The site on TVG0468499, a Thermoplasma protein, posed a mixed chemical problem. Aromatic and aliphatic side chains from its strands and helices lay beside charged ones, so a binder had to cover greasy surface without stranding a charge away from water or a partner.

Target sequence: MAEYKCYVCEKPVKTGEKFTFTKKGSVHYDCFIADKRNKLGEEKLENLRVLSILLDSNLQNLVNVLGVPADSPELAEIKRQNIQSIEKMAGDITRKIEEL

Starting nanobody (VHH): QLQLVESGGGLVQAGGSLRLSCTASGFSALMGWFRQGPGKEREFVASIISRNDITYYADSVKGRFTISRDNAKNTLYLQMNSLKSEDTAVYYCAAADSLRPIDLSDPSDYDYWGKGTRVTVSS

Co-folded model of the target and the binder:
């Protein structure tokens, strides 16, 4: 069985939890930000603060959109396109945080 | 409406190699391969996270199969080496809109499926 496990706390990622992926694997949102904060110099902390808020907002949007029922083929395709956009953005923000 | 088209299946001798391809009509955050042998349920083979190339493998194929992708072509690959008769199956490309599934081995967590490509491994 393949399941997502957070590389920081070593616990499983459960349904409904905010999480992302980095080069190191899957990671809870809170664990990712805390781990990164502990490794950054003071000059980068403002960048981390802004990017972390943007990632948090993006992941919350994903949770919200995933919960929207879409019964028609047209609405289901719109939902799919929105999910694609949100996932792309989550990945992009995650990468920017990694590169700090 | 994501469409997945597999190719590359065929007949191969035990110990041989085969490369499967899956062309997707658009972006997918999670892609993977499943297979269904005669009289068996569909089982997980491998998956890859499109953004960071993190890969997951079933124990039965680890070390012999390699999953990879070409994001420019929206194409997923499965390189199968050291093939065994137990690998005989219809291989399915699968994809999910979101990285929300937490059981990569559960077919019900994948949103889109190809029609499959047959692989037969002979003695």
């Amino acid at each position: 069985m393949a399941e997502y496990k957070c590389y920081v706390c070593e616990k499983p990622v459960k349904t409904g939890e905010k999480f992302t992926f980095t080069k190191k694997g899957s990671v809870h949102y809170d664990c990712f930000i805390a781990d990164k904060r502990n490794k950054l110099g003071e000059e980068k902390l403002e960048n981390l603060r802004v990017l972390s808020i943007l990632l948090d907002s993006n992941l919350q949007n994903l949770v919200n959109v995933l919960g929207v029922p879409a019964d028609s083929p047209e609405l289901a395709e719109i939902k799919r396109q929105n999910i694609q956009s949100i996932e792309k953005m989550a990945g992009d923000i995650t990468r920017k945080i990694e590169e700090l | 409406q994501l469409q997945l088209v597999e190719s590359g299946g065929g007949l191969v001798q035990a110990g041989g190699s085969l490369r499967l391809s899956c062309t997707a009509s658009g972006f997918s955050a999670l892609m993977g391969w499943f297979r269904q042998g005669p009289g068996k349920e569909r089982e997980f083979v491998a998956s890859i996270i499109s953004r960071n190339d993190i890969t997951y493998y079933a124990d039965s194929v680890k070390g012999r199969f390699t999953i990879s992708r070409d994001n420019a072509k929206n194409t997923l690959y499965l390189q199968m080496n050291s093939l065994k008769s137990e690998d005989t199956a219809v291989y399915y490309c699968a994809a999910a809109d979101s990285l929300r599934p937490i059981d990569l081995s559960d077919p019900s967590d994948y949103d889109y499926w190809g029609k499959g490509t047959r692989v037969t491994v002979s003695s």

All structures and outcomes here were computed, and none was measured in an experiment. Numbering is sequential along each chain and follows no antibody scheme.

At the start, binder S98 and R100 rested against target L66, while binder L99 lay against target F19, F21 and E87. Target E87 also made hydrogen bonds with binder S98 and the backbone of binder L99. A second binder loop, around positions 49 to 54, reached target F21, T22, G25 and G91. Each step made substitutions in the baseline, the best design up to that point, and was compared with it.

## Step 1: positions 98 and 99

The S98→N/L99→I mutant was predicted to bind less avidly than the baseline. It could not be placed reliably on the target. Both original residues had hydrogen-bonded to target E87, and either a longer amide or branching nearer the backbone may have disturbed that fit.

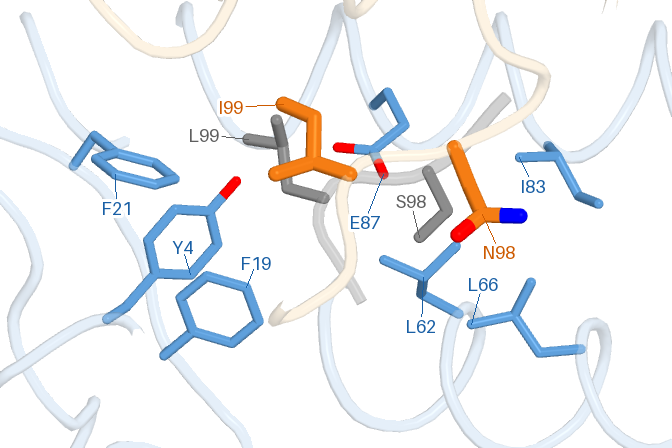
S98→N/L99→I near target F19, F21, L66 and E87, with old side chains gray, new ones orange and target residues blue. The close-ups each come from a single predicted structure, whose polar contacts are dashed; a bond that most other predictions lack is treated as absent in the text.

## Step 2: positions 28, 52 and 100

With S28→Y/N52→L/R100→S, modelled binding persisted about unchanged, and the starting design was retained. The tyrosine found no lasting partner, the leucine traded a hydrogen bond to the target T22 backbone for packing against target F21, and the serine still touched target L66. Elsewhere, contacts with target Q84 and G91 disappeared, so gains and losses may have cancelled.

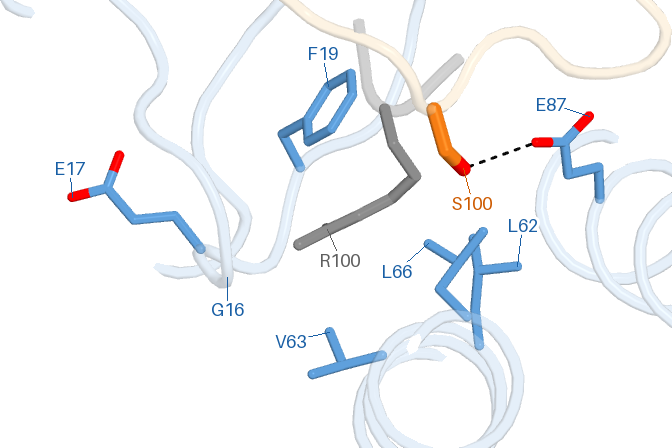
R100→S near target F19, L62, L66 and E87.

## Step 3: position 50

Under S50→W, predicted affinity held roughly steady, and the substitution was not kept. Neither serine nor tryptophan made a persistent contact with the target. A large ring generally adds little unless it has a surface to lie against.

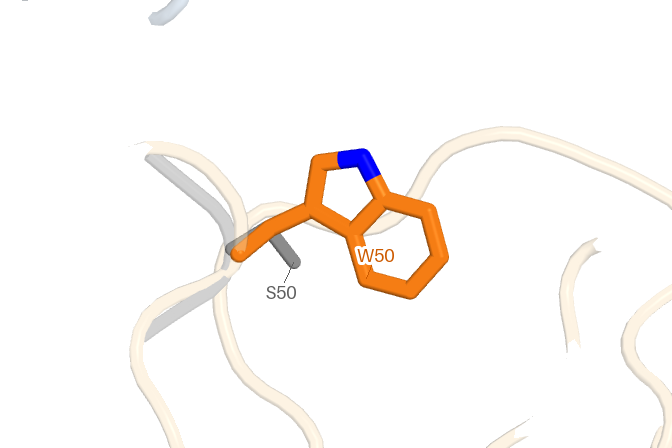
S50→W, with no target residue near enough to be drawn.

## Step 4: position 102

I102→V improved predicted binding and entered the baseline. Although smaller, valine kept isoleucine's contacts with target Y4 and K14 and added target V13 and F19. Binder R100 also gained packing against target F19, a hydrogen bond to its backbone and a salt bridge with target E87. Removing one carbon may have let the whole loop settle more closely.

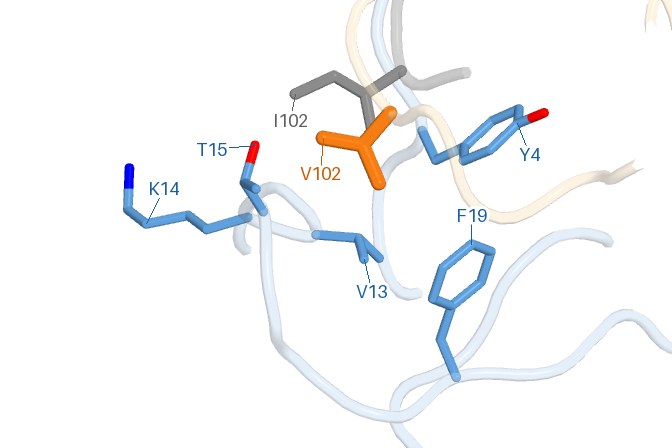
I102→V among target Y4, V13, K14 and F19.

## Step 5: positions 50, 97 and 101

Relative to the baseline, S50→W/D97→Q/P101→G sharply lowered predicted affinity and left no dependable bound structure. Binder D97 had lain against target R80, while binder P101 only grazed target Y4. Losing a negative charge beside arginine was one plausible cause, and loosening the loop with glycine was another.

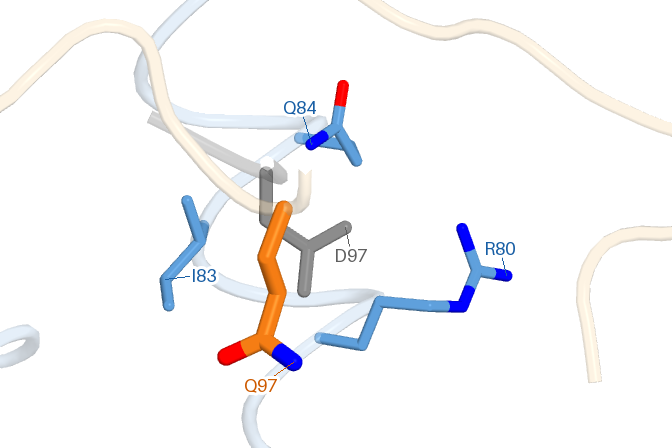
D97→Q near target R80, I83 and Q84.

## Step 6: positions 56 and 98

The computed outcome for Y56→W/S98→N was a large loss, with the binder's position left uncertain. Binder Y56 had touched target Y4, and binder S98 had hydrogen-bonded to target E87. Asparagine at 98 had now appeared in two losing designs, though never alone.

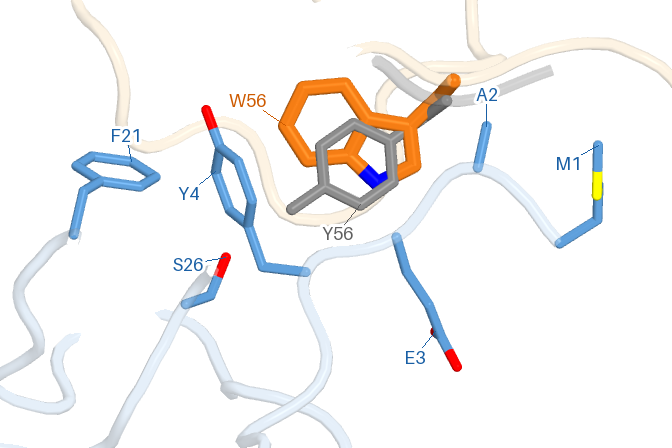
Y56→W near target Y4, F21 and S26.

## Step 7: position 98

The S98→W mutant was expected to bind far less avidly than the baseline, and no convincing complex emerged. Here the loss belonged to a single substitution. In this version of the loop, tryptophan probably could not fit where serine had sat between target L66 and E87, or replace its hydrogen bond.

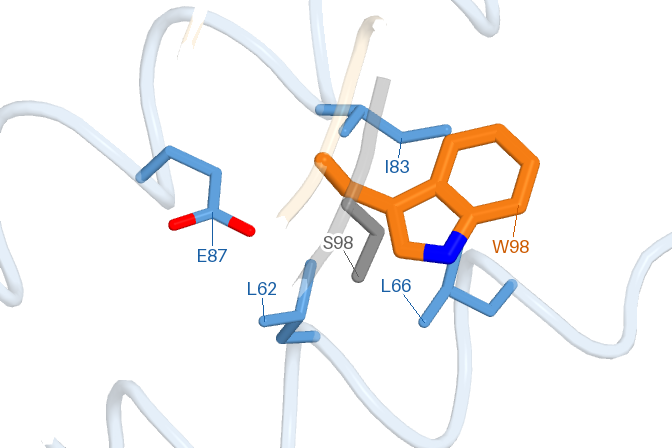
S98→W near target L62, L66, I83 and E87.

## Step 8: positions 51, 100 and 104

With R51→K/R100→L/L104→I, modelled binding deteriorated greatly, and the new contacts could not be established. Binder R51 had formed a salt bridge with target D92, and binder L104 had held target A2 and Y4. Leucine at 100 could reproduce neither arginine's salt bridge with target E87 nor its hydrogen bond to target F19, a plausible but unisolated cause.

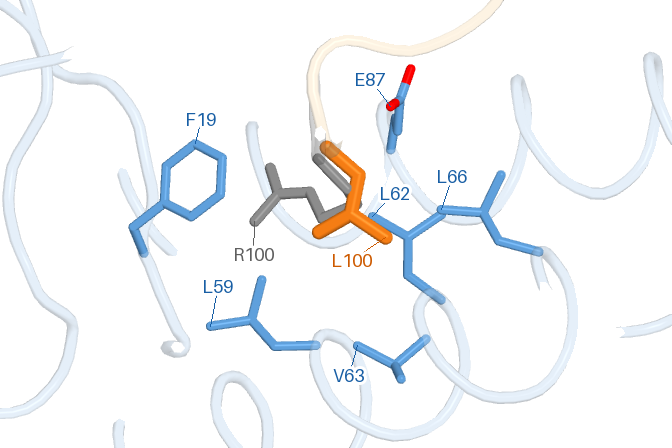
R100→L near target F19, L62, L66 and E87.

## Step 9: positions 50, 54 and 101

Under S50→W/I54→L/P101→G, predicted affinity went up, and all three were carried forward. Binder W50 now lay against target K88, and binder L54 reached target F21 as well as G25. Glycine, like proline, only brushed target Y4. Binder F27 gained contacts with target R80 and K88, while binder V102 lost target Y4.

No single substitution could take the credit. Two were shared with step 5, however, which suggested that D97→Q had been harmful there, that I54→L helped here, or both.

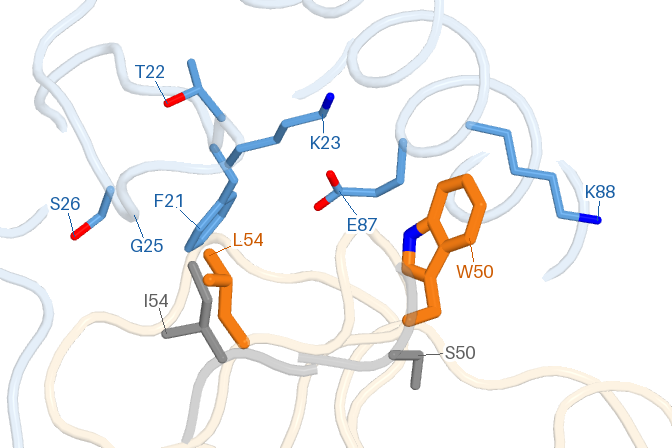
S50→W/I54→L near target F21, G25 and K88.

## Step 10: positions 97 and 100

D97→Y/R100→M greatly worsened predicted binding, leaving no trustworthy placement. Each substitution removed a charge that had faced its opposite: binder D97 beside target R80, and binder R100 paired with target E87. Methionine could mimic arginine's greasy stem, but presumably that did not make up for the missing polar interactions.

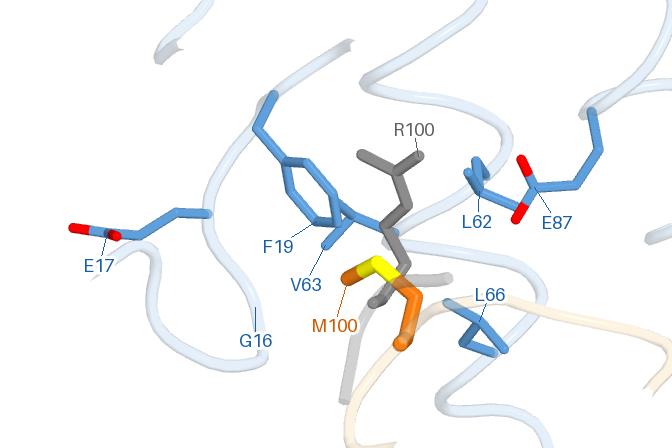
R100→M near target F19, L62, L66 and E87.

## Step 11: positions 98 and 104

Against the baseline, S98→Y/L104→I lowered computed affinity steeply, and the binding mode was unresolved. Tyrosine may have crowded the space beside target L66 and E87, as suspected for tryptophan in step 7. Isoleucine could also have disturbed the backbone hydrogen bond between binder L104 and target A2.

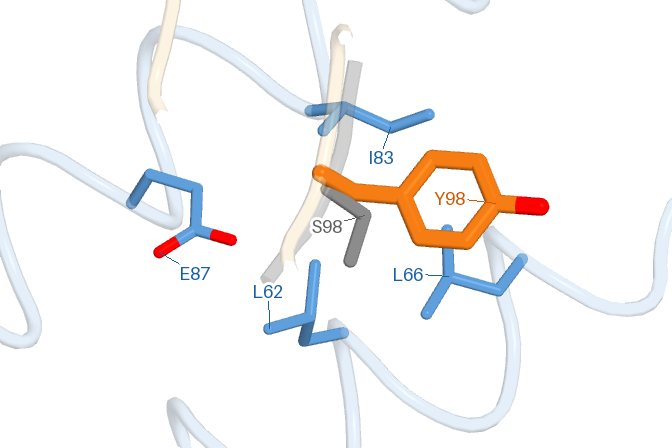
S98→Y near target L62, L66, I83 and E87.

## Step 12: positions 56 and 96

The predicted outcome for Y56→H/A96→R was a heavy loss. Histidine gave up tyrosine's contact with target Y4, and arginine, like alanine, found no stable partner. Binder L99 gained a backbone hydrogen bond to target Y4, but binder F27, F44 and V102 lost contacts with target R80, A2 and K14, respectively. Such scattered changes suggested a shift in how the binder sat.

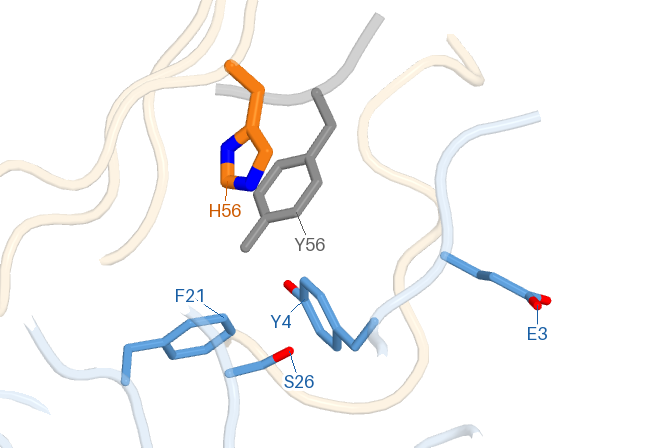
Y56→H near target E3, Y4, F21 and S26.

## Step 13: positions 54 and 102

The L54→N/V102→T mutant was predicted to bind less avidly than the baseline. Leucine had covered target F21 and G25, and valine target V13, K14, T15 and F19. Their replacements only skimmed the surface, and new packing against target E87 elsewhere did not compensate. Since sizes changed little, added polarity was the likely problem.

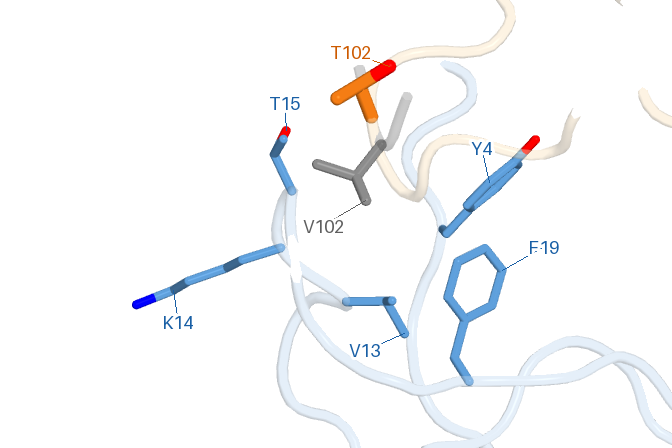
V102→T near target Y4, V13, K14, T15 and F19.

## Step 14: positions 51 and 52

With R51→S/N52→G, modelled binding improved, and the pair joined the baseline. Arginine had contacted target G91 but held its positive charge close to target R95. Serine instead nestled against target F21 and hydrogen-bonded to its backbone, while glycine gave up asparagine's bond to target T22.

Binder W50 gained hydrogen bonds with target K88 and R95, although some contacts with target A2, Y4 and R80 lapsed. Relief of charge repulsion and a more pliable turn may both have helped.

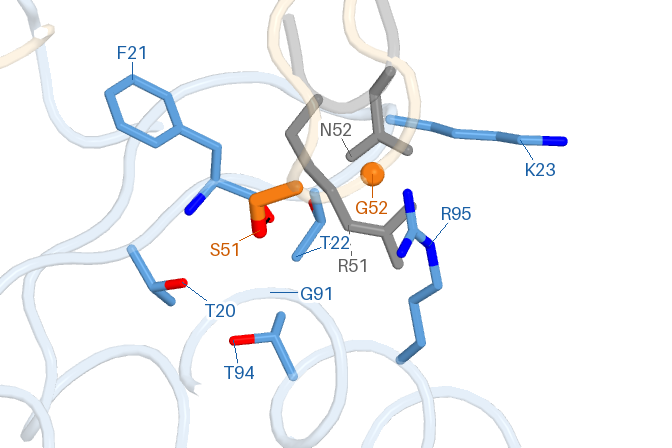
R51→S/N52→G near target F21, T22, G91 and R95.

## Step 15: positions 97, 98 and 103

Under D97→Q/S98→W/D103→V, predicted affinity went down sharply, and no reliable complex remained. Binder D97 had engaged target R80 and Q84, and binder D103 had touched target A2. Binder S98 by now only grazed target L66 and Q84, so it had little to lose. Every design that replaced D97 had fared badly, though always with other substitutions present.

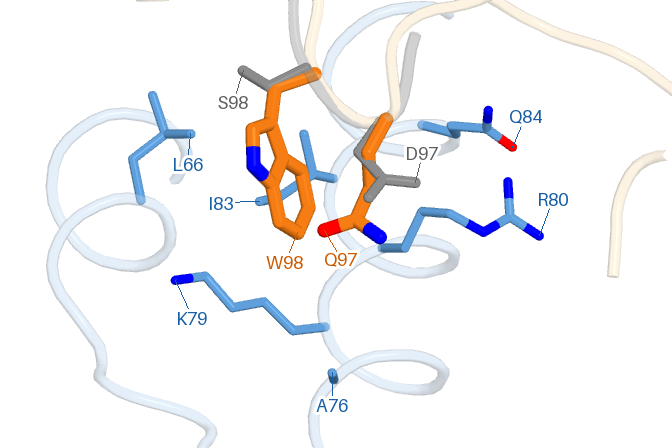
D97→Q/S98→W near target L66, K79, R80, I83 and Q84.

## Step 16: positions 96 and 98

A96→P/S98→W improved predicted binding and was adopted. Tryptophan spread across target L66, K79, R80 and I83, whose aliphatic groups suit a broad ring. Proline, like alanine, scarcely met target Q84, and binder L99 lost a backbone hydrogen bond to target Y4.

Why did tryptophan fare differently than in step 7? The serine it replaced no longer bonded to target E87, which may have made the exchange cheaper, and proline may have shaped the loop favorably. Unlike step 15, this step also preserved binder D97 and D103.

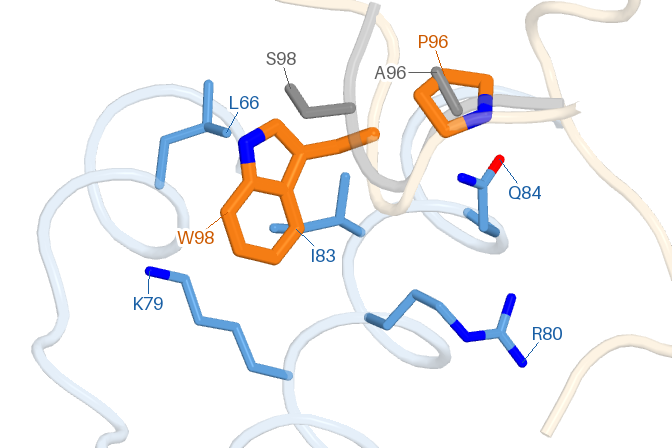
A96→P/S98→W near target L66, K79, R80, I83 and Q84.

## Step 17: position 29

Relative to the baseline, A29→G greatly lowered predicted affinity. Glycine kept the backbone hydrogen bond to target Q84 but lost alanine's packing against target E87, which gained a bond from the binder L99 backbone. These modest changes hardly explained so large a loss, and extra backbone flexibility may have contributed.

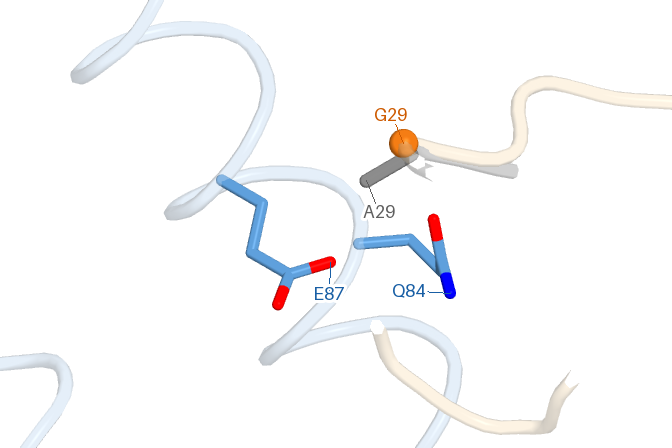
A29→G beside target Q84 and E87.

## What the predictions favored

The best design came from step 16 and was predicted to bind far better than the start. It carried S50→W/R51→S/N52→G/I54→L/A96→P/S98→W/P101→G/I102→V, and its interface was modelled with confidence.

Final sequence: QLQLVESGGGLVQAGGSLRLSCTASGFSALMGWFRQGPGKEREFVASIIWSGDLTYYADSVKGRFTISRDNAKNTLYLQMNSLKSEDTAVYYCAAPDWLRGVDLSDPSDYDYWGKGTRVTVSS

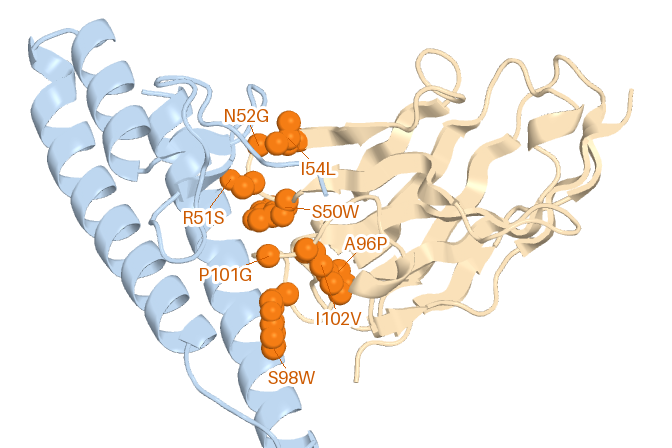
The final complex, with the target pale blue, the binder pale orange and side chains that differ from the start as orange spheres.

The predictions favored nonpolar cover combined with matched charges. Binder I49, L54 and L99 gathered on target F21, and binder W98 covered target L66 and I83. Binder R100 lay along target F19, L62 and L66 while pairing with target E87. Binder D97 sat against target R80, and binder D53 formed a salt bridge with target R95. Nearby, the favored binder loop had tryptophan at 50 against target K88 and R95, followed by small, uncharged residues at 51 and 52.

Single substitutions supported valine over isoleumine at binder position 102 and alanine over glycine at 29. Combined substitutions argued, less directly, against making 54 and 102 polar, placing a positive charge beside target R95, replacing binder D97, or removing binder R100 once its salt bridge had formed. Bulk depended on context: tryptophans at 50 and 98 were part of predicted gains only alongside other changes, when their rings had target surface to lie on.